A Nanobody Interface on an Archaeal LAGLIDADG Homing Endonuclease Domain Protein

A loop tyrosine is the most distinctive residue of the site considered here, with aromatic and aliphatic side chains of the starting nanobody gathered around it. It belongs to the target, an archaeal protein containing a LAGLIDADG homing endonuclease domain, and the sequence shown may be only one domain of that protein. All structures and binding effects described below are computed, and none has been observed experimentally.

Target sequence: MRVDWNRHPVSVHSDDKEELERLVNFLKLKYSIRKRSLVMEDREEGGFLFFLYQPCDPRWVAEFMNL

Starting nanobody (VHH), 126 residues: QVQLVESGGGLVQAGDSLRLSCAASGRTSKDYNMGWFRQALGKEREFVAVILWDDDSTYYTDSVKGRFTISRDNAKNTVYLQMNSLKPEDTAVYYCAREDHGDDDDDDDDEDEMYWGQGTQVTVSS

This is the structural model for those sequences.
């Protein structure tokens, strides 16, 4: 999983759609992150991505990755 | 089924303005975002703008901030993209997108769903 923190909006990428769906749900339930796009196909690199439309602490994504 | 029909594209000169429209038909939902993406020849489809369902907050990719404005008319079930100060770099097929966010409360068949229009060509010549 890769996060592009230097673009606006921030984008989150993975070859595993279910990993992104789990991250979306984790951020929503634990950190109330609700302003985001749906998970969609990444037509450039393949795989999937979603966009974050609100600030998200990188440590929250790192916490998810350690589960 | 949701159907999205874009209109308003065309050939213009650098510095001109265009207004794109996206009319949505099908089921009504309070929990959906509307947005615009674009794809230049030989490049990836990229995010342009979104307007959120809950508070009408808007977000733009950096290259269009200050020039493009997304808005919607809920009475007409239509979203607009006002494009000012157009540049040759804005040349692309512009796609309307609708993001239906599912209901988390029960076992209804309410899943997240993305809908895409067929696209409208915008060409900006120098």

Residues are numbered sequentially along each chain, without an antibody numbering scheme, and every mutation is in the binder. The tyrosine is target Y53, against which binder F47, V50, L52 and Y59 pack at the outset. The binder's CDR3 lies over the target loop running from K35 to V39, with E99, H101, D112 and M114 around its L38. Binder F37 rests on the strand residues M40 and F51 of the target, while binder D55 and D104 form salt bridges with target K35 and K28, respectively.

(1) Due to E99P in CDR3, the predicted interaction is severely undermined relative to the starting design. The glutamate packs against target S37 and L38 and hydrogen-bonds to target Y53, whereas the proline candidate cannot be placed reliably on the target. Proline has no polar side chain and restricts the backbone, and either property could explain the loss. E99 is retained.

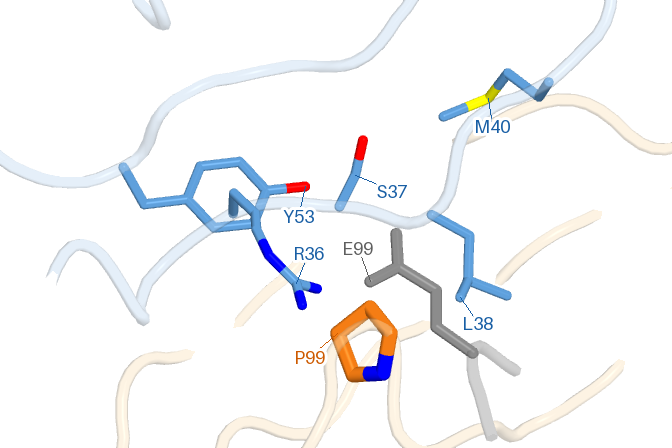
E99P near target S37, L38 and Y53, with the old side chain in gray, the new one in orange and target residues in blue. Here and below, any dashes link polar atoms that lie close in one sampled model; the text follows the consensus of the predictions, so the two can differ.

(2) According to the structural model, D112Q in CDR3 leaves binding essentially unaffected. The aspartate forms a salt bridge with target R36 but also lies near the like charge of target E21. Glutamine gives up both and keeps the packing on target L38, so the lost attraction and the relieved repulsion may roughly cancel. The starting design stands.

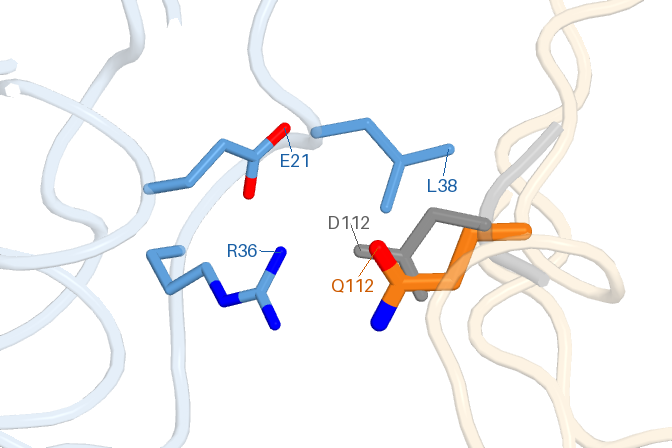
D112Q with target E21, R36 and L38.

(3) What the L52I candidate does to predicted binding is next to nothing. This CDR2 leucine touches target K35 and Y53, while isoleucine reaches only Y53, and the hydrogen bond from binder E99 to that tyrosine also disappears. Neither lost contact seems essential on its own. The mutation is not carried forward.

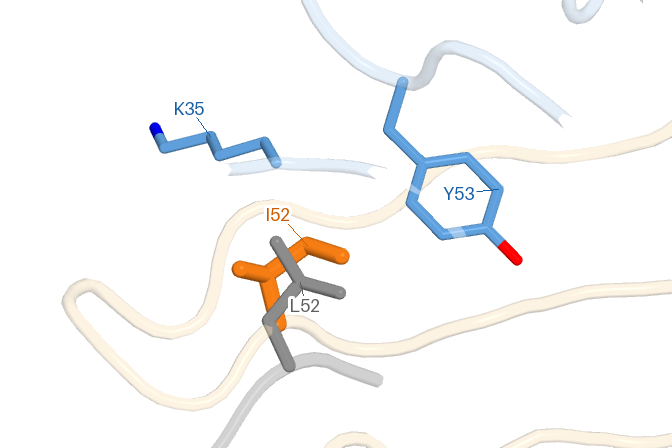
L52I beside target K35 and Y53.

(4) With D112Y, the modelled interaction is weakened. The aspartate's salt bridge to target R36 and its packing on L38 give way to a complex with no well-defined arrangement. Since neutral glutamine is tolerated here, the bulk and rigidity of the ring are likelier causes than the loss of charge. D112 stays.

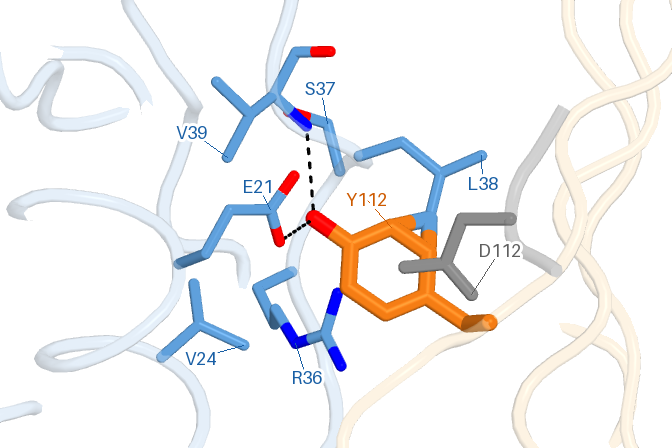
D112Y among target E21, V24, R36 and L38.

(5) The model indicates that N33V/D112Q decreases binding to the target. N33, in CDR1, only grazes target R36 and Y53 in the starting design, yet the double mutant has no dependable binding orientation. D112Q alone makes little difference, which points to N33V or to the combination. A β-branched, nonpolar valine may suit this spot less well than an amide. Neither mutation is kept.

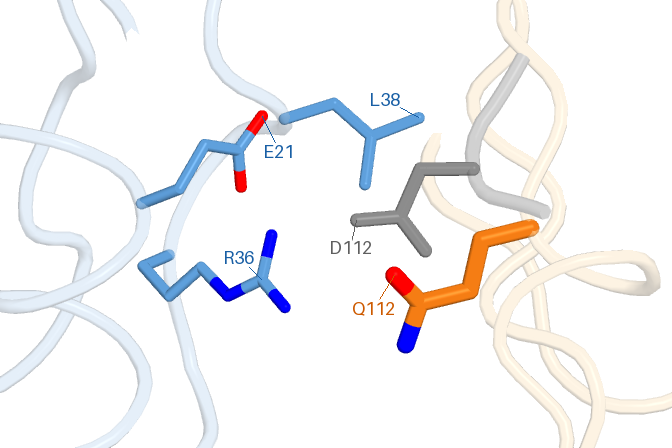
The D112Q mutation of this candidate, with target E21, R36 and L38.

(6) The effect of D112Y/E113D on predicted binding is to reduce it sharply. Binder D112 pairs with target R36 and packs on L38, which E113 merely brushes, and the candidate's own contacts cannot be assigned with confidence. The loss exceeds that from D112Y alone, suggesting that a shorter acid at 113 compounds the problem, perhaps by altering the shape of CDR3. Both mutations are dropped.

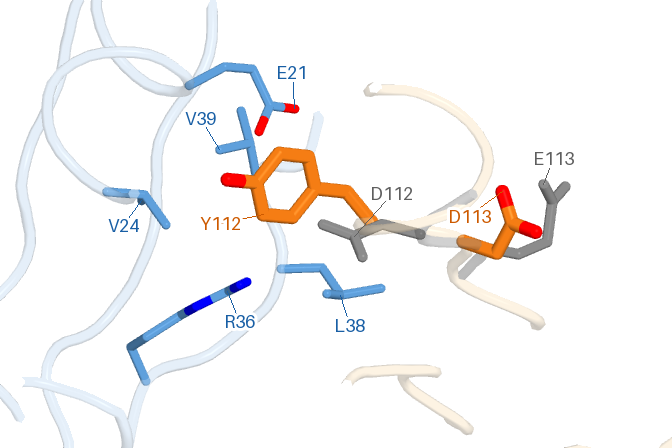
D112Y/E113D laid onto the earlier design's pose, near target E21, R36 and L38.

(7) After E111D, the computed interaction is largely undisturbed. Neither acid at this CDR3 position makes lasting contact with the target. Elsewhere, binder D104 gains a salt bridge with target R34, while binder D109 comes close to the like charge of target E21, and these changes may offset each other. The starting design remains the best so far.

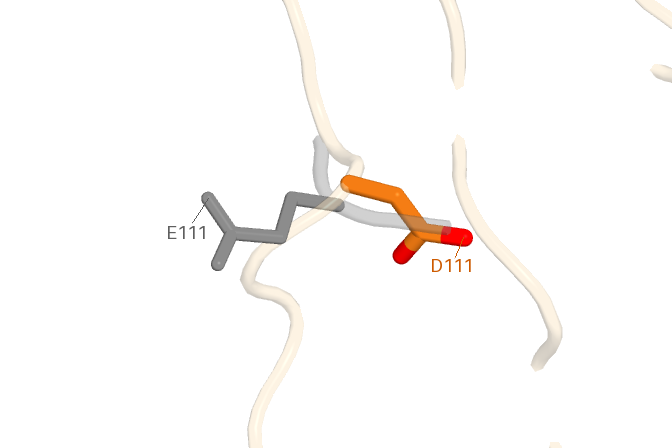
E111D, with no target residue close enough to be drawn.

(8) In the structural model, V50K/L52I greatly decreases binding. Both original CDR2 residues pack on target Y53, with L52 also touching K35, and the candidate fails to settle on the target. Because L52I alone is tolerated, suspicion falls mainly on V50K, which would put a long, charged side chain into a hydrophobic contact not far from the target's own K35. The pair is discarded.

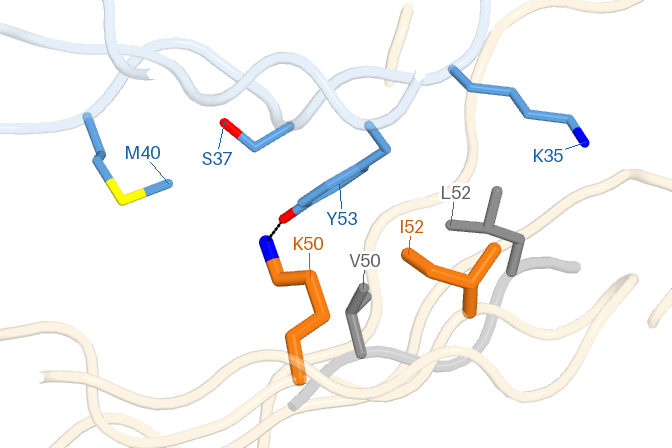
V50K/L52I with target K35, S37, M40 and Y53.

(9) What H101F/M114I does to predicted binding is improve it. In CDR3, H101 packs on target R36 and L38, and its replacement is seen here against L38 only, while I114 preserves the methionine's contacts with target L38 and M40. Binder E99 also exchanges its hydrogen bond to target Y53 for one to the backbone of L38. A more hydrophobic, less flexible enclosure of that leucine is a plausible explanation, although neither mutation can be credited separately. This candidate becomes the best design so far.

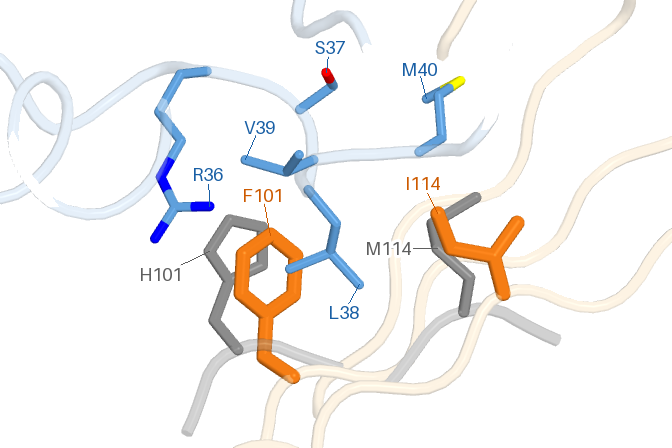
H101F/M114I around target R36, L38 and M40.

(10) Owing to V50Y/F101Y, the modelled interaction is badly undermined. Binder V50 packs on target Y53 and F101 on target L38, but with two tyrosines no credible complex emerges. A large ring may not fit in the valine's space, and the added hydroxyl at 101 may be poorly accommodated; their effects cannot be separated. The H101F/M114I design is retained.

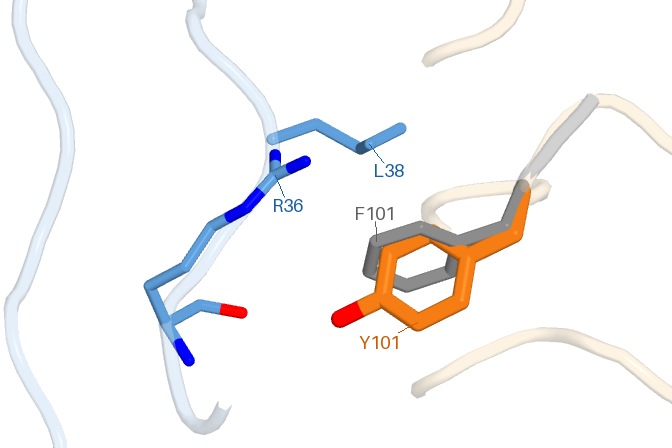
The F101Y mutation of this candidate laid onto the earlier design's pose, with target R36 and L38.

(11) According to the model, D112Y, now made in the H101F/M114I design, decreases binding. In this background the aspartate simply packs on target L38, and tyrosine again leaves the binder's placement uncertain. With no salt bridge to lose this time, the result supports a steric explanation. The mutation is rejected.

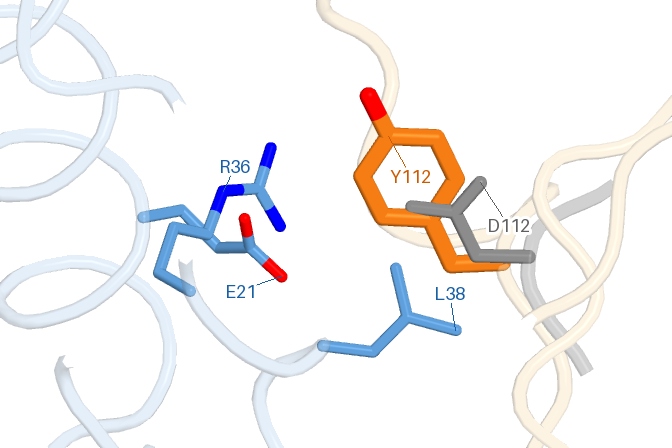
D112Y in the H101F/M114I background, with target E21, R36 and L38.

(12) Relative to the best design so far, D31P improves predicted binding. Neither residue at this CDR1 position touches the target consistently, so the contacts do not explain the gain. Proline might stiffen the loop in a useful conformation, but this is conjecture. D31P is carried forward with H101F/M114I.

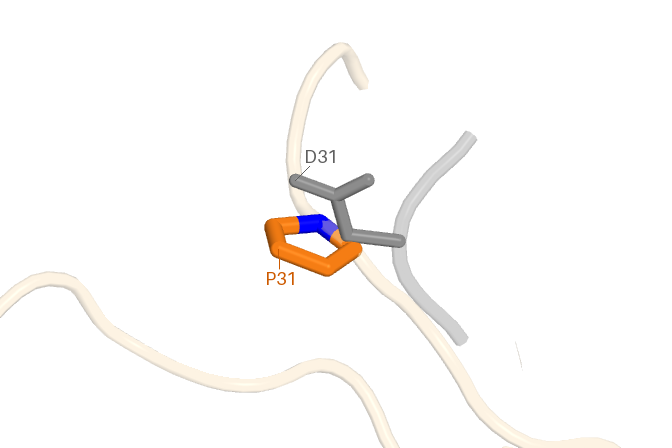
D31P, with no target residue near enough to be shown.

(13) Due to E99Q, the predicted interaction is weakened. Glutamine reproduces the glutamate's packing on target S37 and L38 and its hydrogen bond to the L38 backbone, but a salt bridge that binder D54 makes with target K35 in the parent design is lost. The negative charge may matter in itself, since the target loop carries both K35 and R36. E99 is kept.

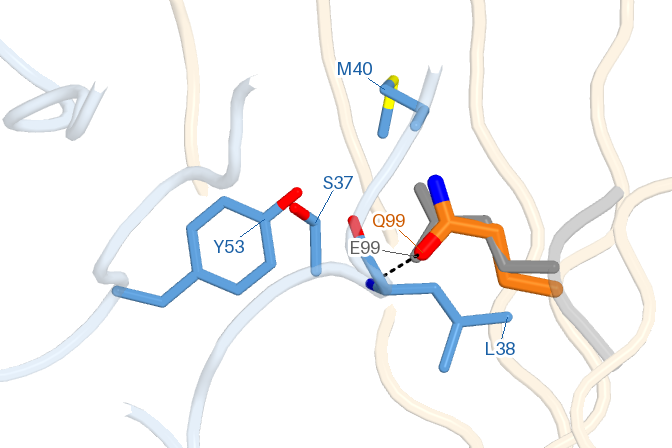
E99Q with target S37, L38, M40 and Y53.

(14) The structural model suggests that Y59N in CDR2 increases binding. Tyrosine packs on target Y53, and asparagine maintains that contact while adding a hydrogen bond to the backbone of the same residue. A short amide appears well placed to reach the main chain at this edge of the hydrophobic patch. Y59N joins the best design so far.

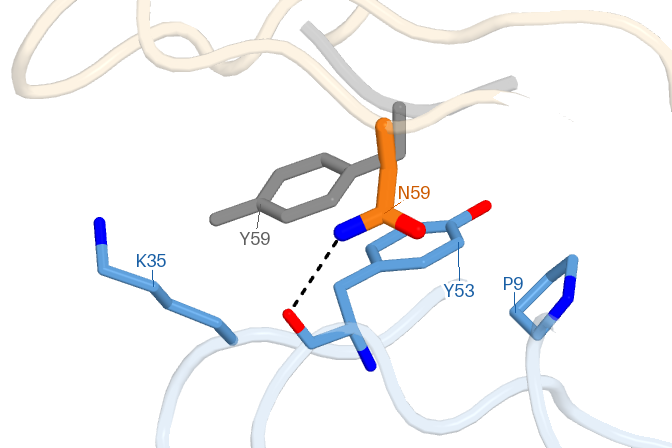
Y59N near target P9, K35 and Y53.

(15) What E99M does to computed binding is reduce it drastically. The glutamate lies against target S37 and L38 and bonds to the L38 backbone, whereas the methionine candidate adopts no convincing position. Methionine is similar in size but neutral and a poor hydrogen-bond partner. Together, the replacements at 99 suggest that losing the charge is costly and losing the polar group as well is much more so. The glutamate remains.

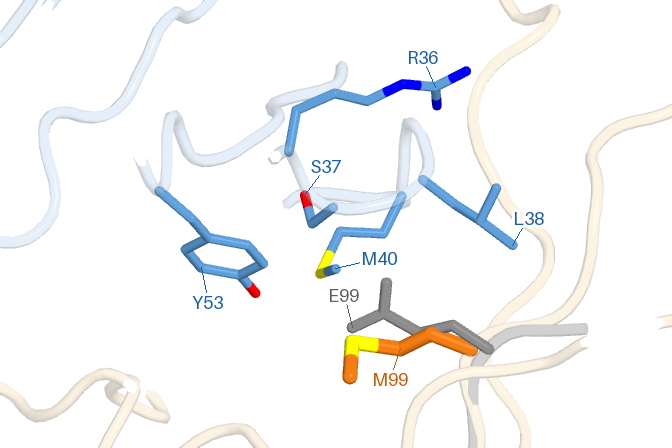
E99M laid onto the earlier design's pose, near target S37, L38 and Y53.

(16) With F101L, the predicted interaction is strongly undermined. In the current design the phenylalanine covers both R36 and L38 of the target, while leucine reaches only L38. The hydrogen bond from binder E99 to the L38 backbone and the salt bridge from binder D54 to target K35 are lost too. Hydrophobicity alone therefore seems insufficient, and a flat ring may be needed to lie along the arginine and steady the neighboring contacts. F101 is kept.

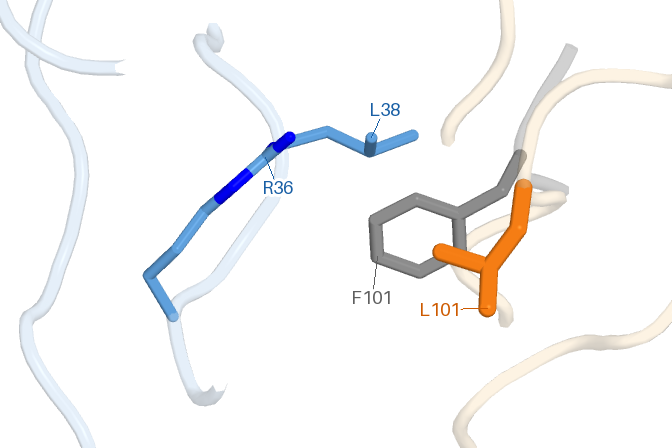
F101L against target R36 and L38.

(17) According to the structural model, W53K in the binder's CDR2 increases binding. Neither tryptophan nor lysine holds a steady contact with the target, but binder N33 gains a hydrogen bond to the backbone of target R36, while the salt bridge from binder D54 to target K35 disappears. The benefit is probably indirect, with removal of the bulky indole perhaps letting CDR1 approach the target loop. W53K is carried forward.

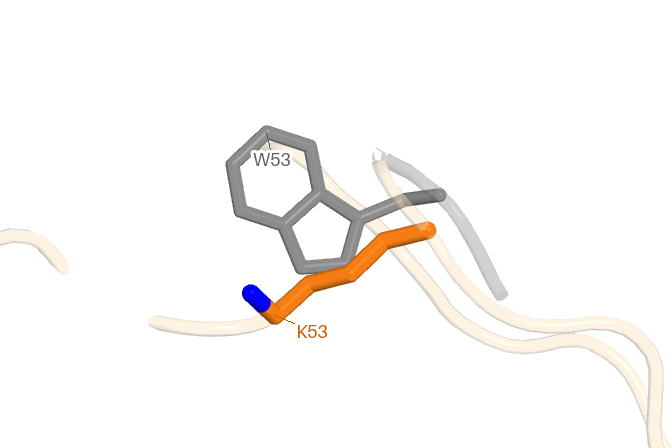
W53K, with no target residue within drawing range.

The best design overall is D31P/W53K/Y59N/H101F/M114I. It is predicted to bind far better than the starting nanobody, and its interface is modelled with confidence. In this complex, binder N59 still packs on target Y53, although its hydrogen bond now goes to target H8.

Final sequence: QVQLVESGGGLVQAGDSLRLSCAASGRTSKPYNMGWFRQALGKEREFVAVILKDDDSTNYTDSVKGRFTISRDNAKNTVYLQMNSLKPEDTAVYYCAREDFGDDDDDDDDEDEIYWGQGTQVTVSS

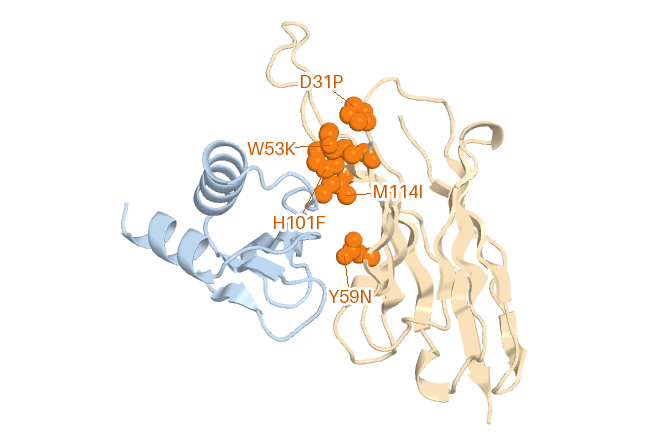
The whole final complex, with the target in pale blue, the binder in pale orange and side chains that differ from the start as orange spheres.

The predictions favor a binder that encloses both L38 and Y53 of the target. Around L38, they favor glutamate at binder position 99, phenylalanine at 101 paired with isoleucine at 114, and a modest polar side chain, aspartate or glutamine, at 112. Around Y53, they favor valine at 50, leucine or isoleucine at 52 and asparagine at 59. The preferred design also has N33 bonded to the target backbone, with proline at 31 and lysine at 53 apparently helping indirectly. Binder F37 and F47 cover the target's hydrophobic P9, M40 and F51, and binder D55 and D104 meet its K35 and K28, though these positions are never varied.

The same predictions argue against an uncharged residue at 99, leucine at 101 and tyrosine at 112. Lysine or tyrosine at 50 and valine at 33 also appear best avoided, with the reservation that each is examined only alongside another mutation.